The target is a response regulator from Gammaproteobacteria.

Target sequence: MLKIVYIEDSRRPERNTDFKKIIKELAFDGTFEFCDSTEVNVISSIQADGVICHSGMDGYNVIKHFAKKYRWPLLAYSGSVETTPYLRPTGTQGRMFTVDSKYFEDVLPDFLKRCEDFRSDCS

Starting binder sequence: SEEAELERLIEQLREVVLDSALEQYAEKAAAQGKPLSAEEIERIFEEIKRSLGNTPEMRKVVDEVKEEFLRKYLQ

Co-folded model of the target and the binder:
């Protein structure tokens, strides 16, 4: 059973609400947990099969560091200029992905499947 | 102990700062095809300072890592 941690961007409360609704309506075999802090001691303590955050949020550098250190699959959504409806690999580990925020709902099932595949391969 | 826990937290913070700085340096240097100037490196660390918060202790850690980085990468 997957455990996915969504790290809230406190500067985007309406987006947090919208994305939580998308997550709650999604049928998958797992749980979502919500984290409202990017302090080093909080992020370093997260145990997760995948992490979701806004790449433009304060504390993104902390999240990226621990995602690399702990090899978390990471979905970093953004209001970037790229508008493709796919997960895009980023970084060097093959576990980090970006997507334009407007396609978050479209790509979320693909991200969750990748989290499951990564967990199975490491076991 | 509280002292050991604080030291561990400061070390994790230094690792975060250094990791972020190295990533940004590599991206920007690759994009321009040459090493970054001291001014460009300073801008990286100012951005890191902004993203991590503005307490005096946090700024001190970032500034310390910056000085070590400049000594190493401007040789």
């Amino acid at each position: 059973m997957l455990k996915i941690v969504y790290i809230e961007d406190s500067r985007r409360p309406e987006r947090n609400t919208d994305f939580k609704k998308i997550i709650k309506e999604l049928a998958f075999d797992g749980t979502f947990e919500f984290c409202d802090s990017t302090e080093v001691n909080v992020i370093s303590s997260i145990q997760a099969d995948g992490v979701i955050c806004h790449s433009g949020m304060d504390g993104y550098n902390v999240i990226k560091h621990f995602a690399k250190k702990y090899r978390w699959p990471l979905l970093a959504y953004s209001g970037s200029v790229e508008t493709t409806p796919y997960l895009r690999p980023t970084g060097t580990q093959g576990r980090m992905f970006t997507v334009d925020s407007k396609y978050f709902e479209d790509v979320l099932p693909d991200f969750l499947k990748r989290c499951e595949d990564f967990r199975s391969d490491c076991s | 102990s509280e002292e050991a826990e604080l030291e561990r937290l400061i070390e994790q913070l230094r690792e975060v700062v250094l990791d972020s700085a190295l990533e940004q340096y590599a991206e920007k240097a690759a994009a321009q095809g040459k090493p970054l100037s001291a001014e460009e490196i300073e801008r990286i660390f100012e951005e890191i300072k902004r993203s991590l918060g503005n307490t005096p202790e946090m700024r001190k850690v970032v500034d310390e890592v910056k000085e070590e980085f400049l000594r190493k990468y401007l040789q």

Every structure here is computed, and every binding outcome is inferred from those predictions rather than measured.

## Mutant 1: D19N and Q24A

What do D19N and Q24A do to the starting binder?

Result: The mutant ranks worse and is dropped. In the binder's first helix, Asp19 hydrogen-bonds to target His65 and forms a salt bridge with target Lys68, while Gln24 only grazes target Asn61. The mutant cannot be placed reliably. Losing the negative charge is a plausible cause, though the replacements are not separated.

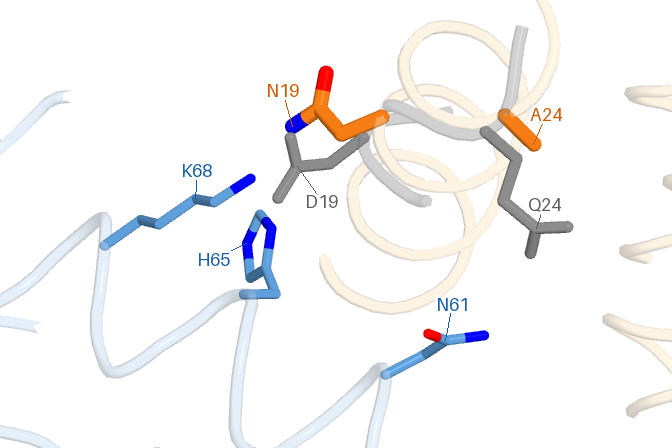
D19N and Q24A, with old side chains gray, new ones orange, and target Asn61, His65 and Lys68 blue. Each close-up shows one of several predicted models, with close polar atoms joined by dashes; the text counts only contacts that most of the models share.

## Mutant 2: Q12V and I48Y

How does the binder fare with Q12V and I48Y?

Result: It is less likely to bind, by the model, so the start remains the running best. Binder Gln12 rests against target Val40, and Ile48, in the second helix, brushes target Asn61. Shortening one or enlarging the other may spoil the fit, but no dependable complex emerges to show which.

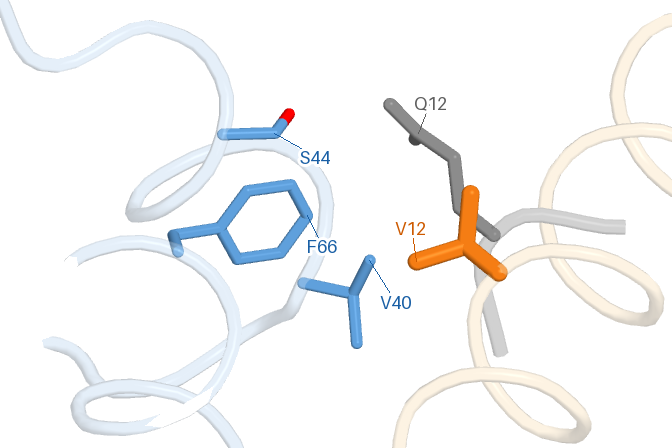
Q12V beside target Val40, Ser44 and Phe66.

## Mutant 3: E5A

Does removing a charge with E5A matter?

Result: Predicted affinity is about the same, and the replacement is not kept. Neither glutamate nor alanine at this early position in the first helix keeps contact with the target, which probably explains the indifference.

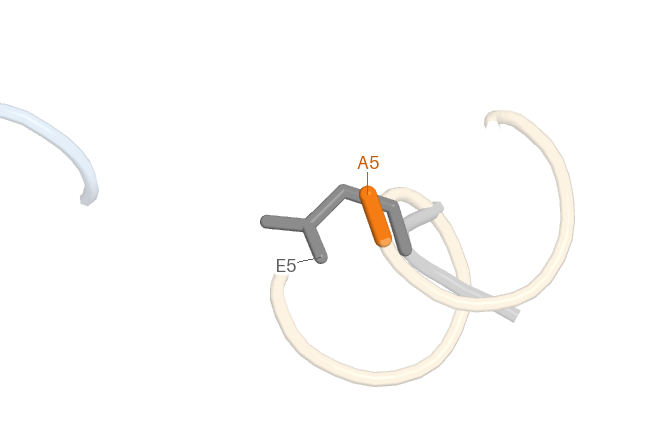
E5A, with no target residue near enough to draw.

## Mutant 4: E23D and S51T

What follows from the conservative pair E23D and S51T?

Result: Predicted affinity increases, and both are carried forward. Binder Glu23 pairs with target Lys64, whereas the shorter Asp23 bridges to target Lys68 as well. In the second helix, Thr51 gives up the hydrogen bonds Ser51 makes to target Asn61 and the Gly59 backbone. The added charge pairing may outweigh that loss, but neither replacement is tested alone.

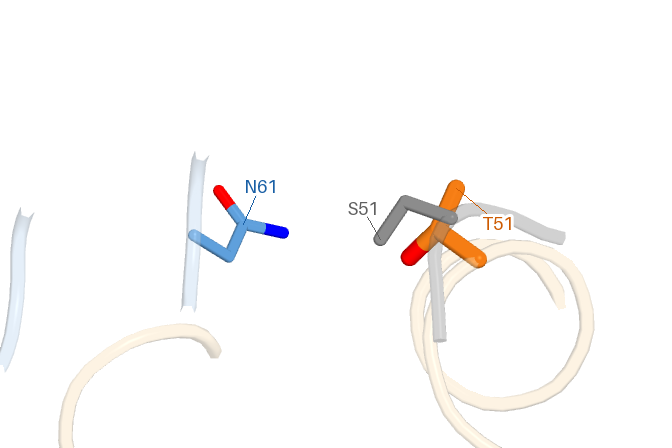
S51T beside target Asn61.

## Mutant 5: L13M

What is the effect of L13M in the first helix?

Result: The mutant ranks better and becomes the running best. Binder Leu13 hardly reaches target Val40, while Met13 settles against it. Methionine is longer and more flexible, so it probably closes a gap while keeping the contact nonpolar.

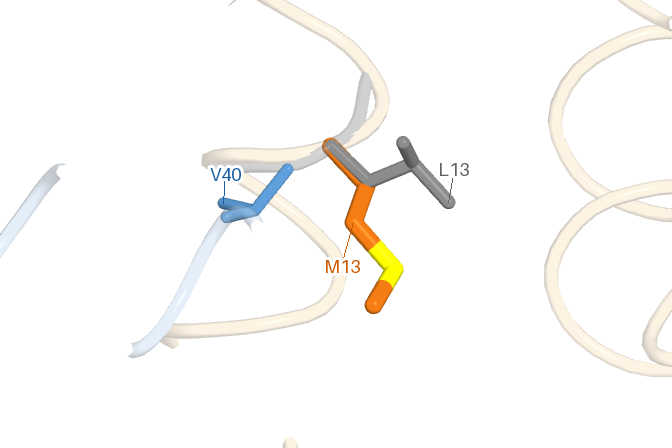
L13M beside target Val40.

## Mutant 6: S20A and T51Q

Where do S20A and T51Q leave the design?

Result: By the model it is more likely to bind, and both replacements stay. Binder Ala20 lies against target Asn61 as serine does. Thr51 only skims target Asp58 and Gly59, but the longer Gln51 hydrogen-bonds to target Asn61. That bond, alanine's preference for helices, or both could account for the gain.

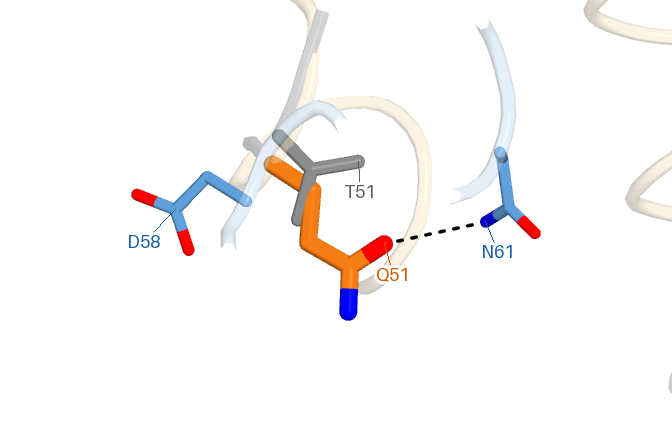
T51Q with target Asp58 and Asn61.

## Mutant 7: N54H

How does N54H, in a binder loop, compare with the running best?

Result: It ranks better and is kept. Asn54 has no lasting contact with the target, and His54 touches target Asp58 only lightly. Histidine can be a suitable neighbor for a carboxylate, but so faint a contact does not establish the cause.

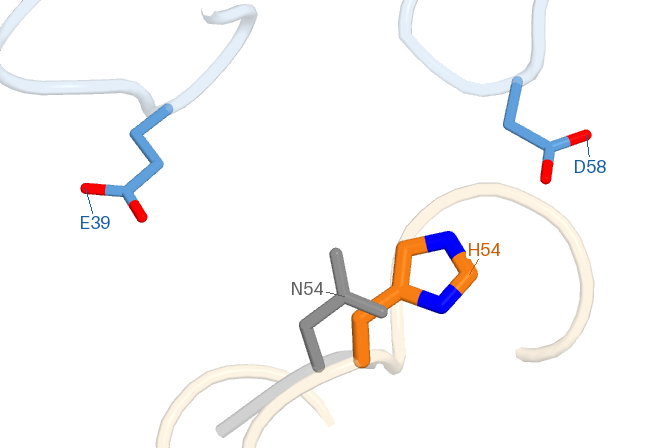
N54H with target Glu39 and Asp58.

## Mutant 8: V16L and D23Q

What happens with V16L and D23Q, both in the first helix?

Result: Predicted affinity decreases sharply, and the pair is discarded. Binder Val16 nestles among target Val62, His65 and Phe66, and Asp23 pairs with target Lys64 and Lys68. The mutant has no trustworthy placement. Leucine may crowd the site, and neutral glutamine cannot form salt bridges, so either could be responsible.

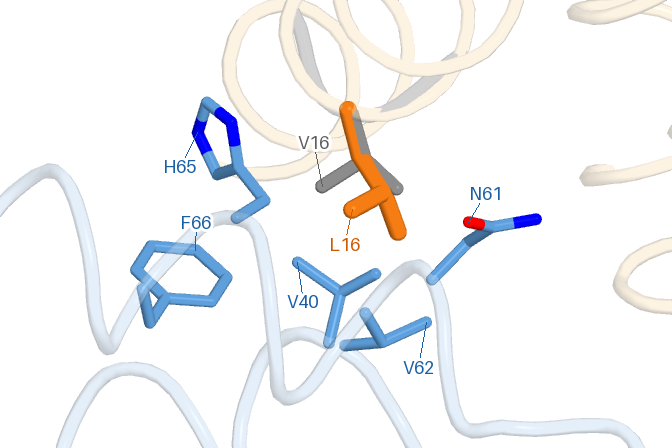
V16L laid onto the earlier pose, with target Val40, Asn61, Val62, His65 and Phe66.

## Mutant 9: Q12M and A20L

Do Q12M and A20L help or hurt?

Result: The mutant ranks far worse and is set aside. Binder Met12 keeps glutamine's contact with target Phe66 and adds target Ser44, while Leu20 still meets target Asn61. Elsewhere, however, binder Val16 and Leu52 leave target Val62, and Asp23 loses target Lys64. Extra bulk, perhaps at position 20, may push the binder off its seat.

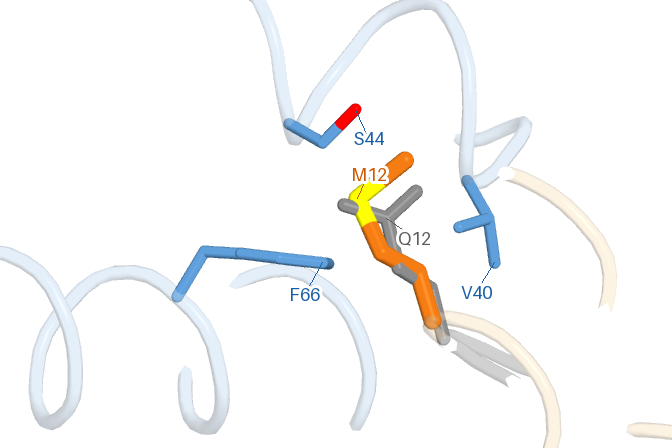
Q12M with target Val40, Ser44 and Phe66.

## Mutant 10: E15L and L52S

What comes of combining E15L with L52S?

Result: Predicted affinity decreases, so neither stays. Binder Leu15 cannot keep glutamate's salt bridge to target Lys69, and Ser52 trades leucine's packing against target Val62 for a hydrogen bond to target Asn61. Binder Gln51 and His54 gain contacts with the target's Asp58–Gly59 loop, but Asp23 parts from target Lys64. The gains apparently fail to repay the lost packing and charge pairing.

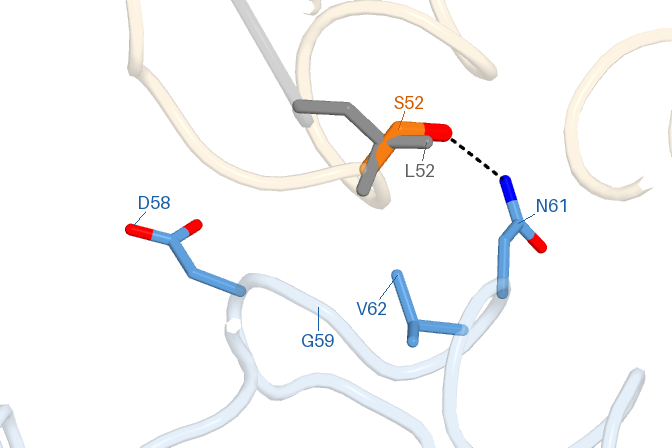
L52S with target Asp58, Gly59, Asn61 and Val62.

## Mutant 11: M13E

How does the binder respond to M13E?

Result: It is far less likely to bind, by the model, and Met13 stays. Methionine covers target Val40, whereas the glutamate mutant yields no reliable complex. A carboxylate is probably too costly to pull out of water against this nonpolar side chain.

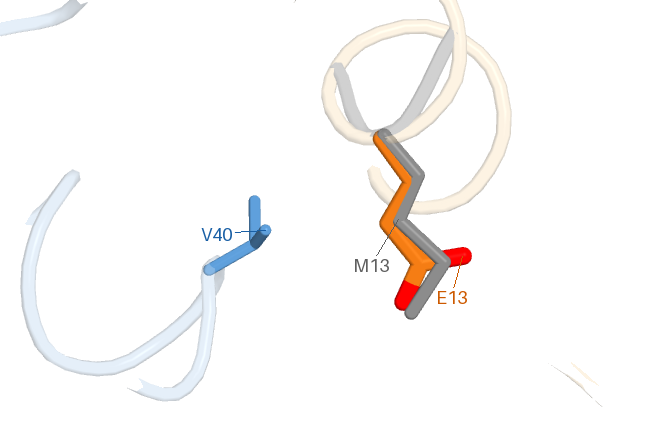
M13E laid onto the earlier pose, beside target Val40.

## Mutant 12: D19H

What does D19H do on its own?

Result: A large decrease in predicted affinity rules it out. Binder Asp19 lies against target His65, hydrogen-bonds to it and pairs with target Lys68. With the bulkier, mostly neutral histidine, the model finds no convincing placement. Alongside mutant 1, this suggests that the site calls for a small acidic side chain.

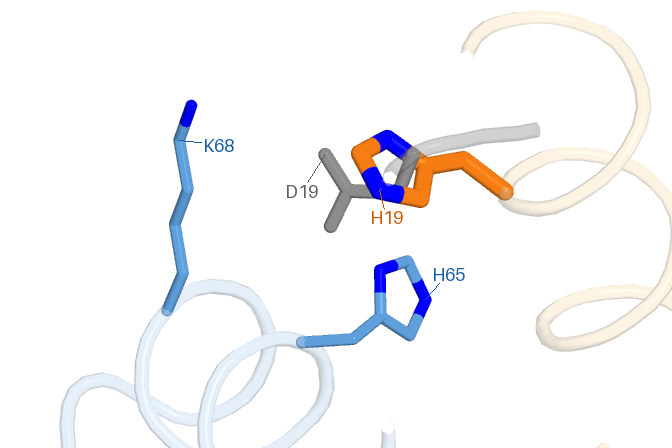
D19H with target His65 and Lys68.

## Mutant 13: V16Y and D19L

How do V16Y and D19L rank together?

Result: They rank far worse, leaving the running best unchanged. The binder's position becomes uncertain. Tyrosine may be too large for valine's place among target Val62, His65 and Phe66, and leucine cannot reproduce aspartate's polar bonds to target His65 and Lys68. Their separate shares are unknown.

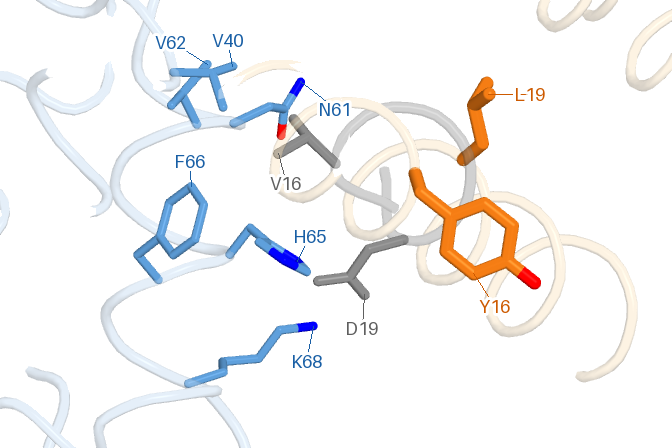
V16Y and D19L laid onto the earlier pose, with target Val40, Asn61, Val62, His65, Phe66 and Lys68.

## Mutant 14: V16T

What changes when V16T swaps a methyl group for a hydroxyl?

Result: Predicted affinity decreases greatly, and Val16 is retained. The binder adopts a different pose, in which Thr16 has no stable hold on target Val62, His65, Phe66 or any other residue. Since threonine is nearly valine's shape, polarity is the likely problem here.

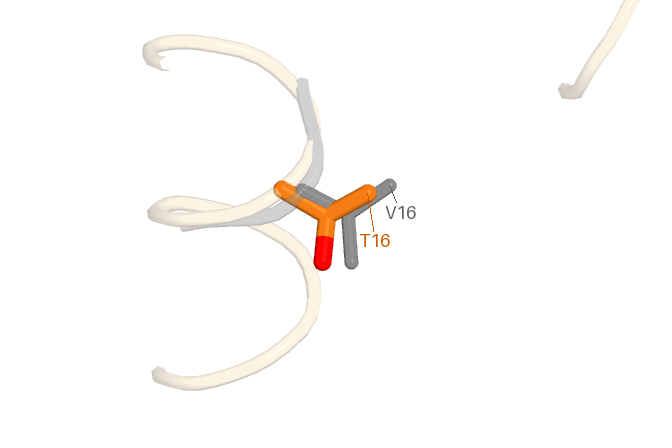
V16T, with the old binder laid onto the new pose and no target residue near enough to draw.

## Mutant 15: Q12S and Q51N

What does shortening two glutamines, with Q12S and Q51N, do?

Result: Binding is less likely, by the model, and both glutamines stay. In the running best, binder Gln12 leans on target Phe66, while Gln51 lies against target Asp58 and hydrogen-bonds to target Asn61. The shorter residues make only glancing contacts, and binder Leu52 loses target Val62. Reach seems to matter at one or both positions.

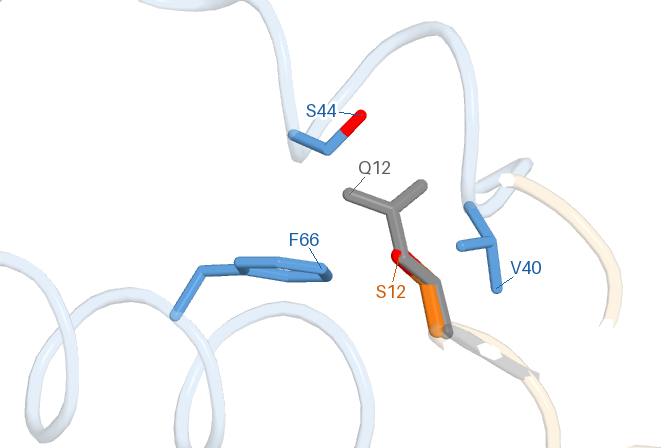
Q12S with target Val40, Ser44 and Phe66.

## Mutant 16: Q24E and E57L

What is the outcome of Q24E in the first helix with E57L in the third?

Result: Predicted affinity increases, making this the running best. Binder Gln24 only grazes target Asn61, and Glu24 makes no persistent target contact, nor does either residue at binder position 57. The contacts do not explain the gain.

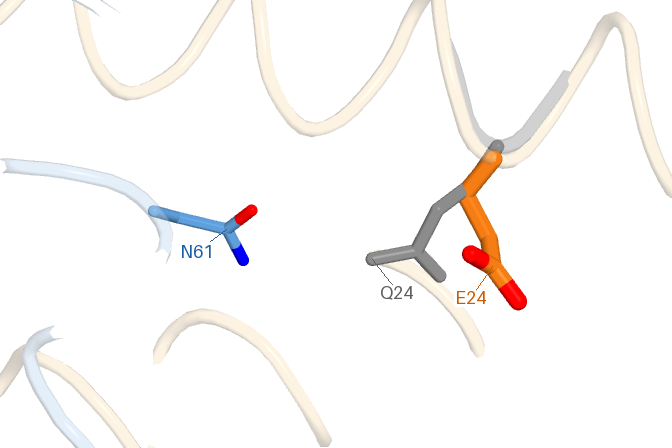
Q24E near target Asn61.

## Mutant 17: L9W and Q12M

How does the design fare with L9W and Q12M?

Result: It ranks worse, and neither replacement is kept. Binder Leu9 sits against target Val40 and Asn41, whereas Trp9 keeps Val40 and hydrogen-bonds to target Glu39. Binder position 12 shifts from target Phe66 to Val40. Meanwhile, binder Val16, Arg50 and Leu52 lose target Phe66, Asp58 and Val62 respectively, although Val16 gains target Asn61. The pair appears to displace the binder at the expense of nonpolar packing.

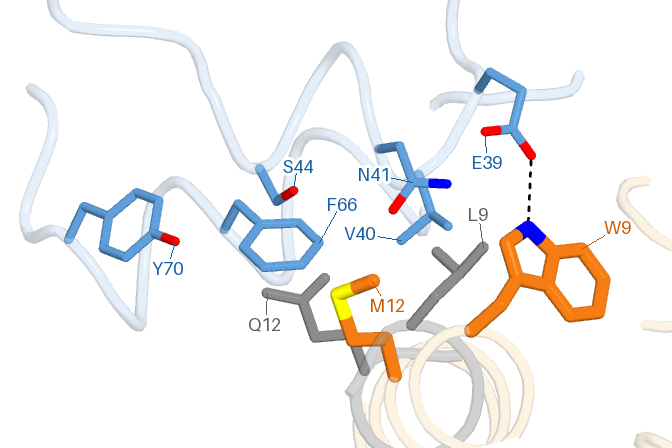
L9W and Q12M with target Glu39, Val40, Asn41, Ser44, Phe66 and Tyr70.

## What the predictions favor

The best design overall is mutant 16, which ranks far better than the start and carries L13M, S20A, E23D, Q24E, S51Q, N54H and E57L.

Final binder sequence: SEEAELERLIEQMREVVLDAALDEYAEKAAAQGKPLSAEEIERIFEEIKRQLGHTPLMRKVVDEVKEEFLRKYLQ

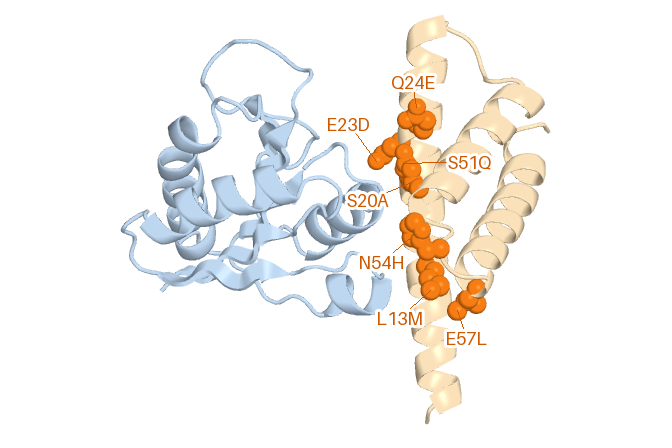
The final complex, with the target pale blue, the binder pale orange, and side chains that differ from the start as orange spheres.

The predictions favor a first helix with closely fitted nonpolar side chains. Binder Val16 fits among target Val62, His65 and Phe66, while Leu9 and the flexible Met13 cover target Val40. Acidic residues flank them: Glu15 meets target Lys69, Asp19 meets target His65 and Lys68, and Asp23 meets target Lys64 and Lys68. Single replacements support Met13, Val16 and Asp19 most directly, along with His54, whose role is unclear.

Paired replacements suggest, less firmly, keeping binder Gln12 against target Phe66 and a small residue at position 20 against target Asn61. In the second helix, they favor a long polar Gln51 reaching target Asp58 and Asn61, and a nonpolar Leu52 against target Val62.

The model disfavors a negative charge at binder position 13, polarity at 16 and loss of the aspartate at 19. Extra bulk at 9, 16 or 20 also looks risky, as does any new contact gained at the cost of packing against target Val62.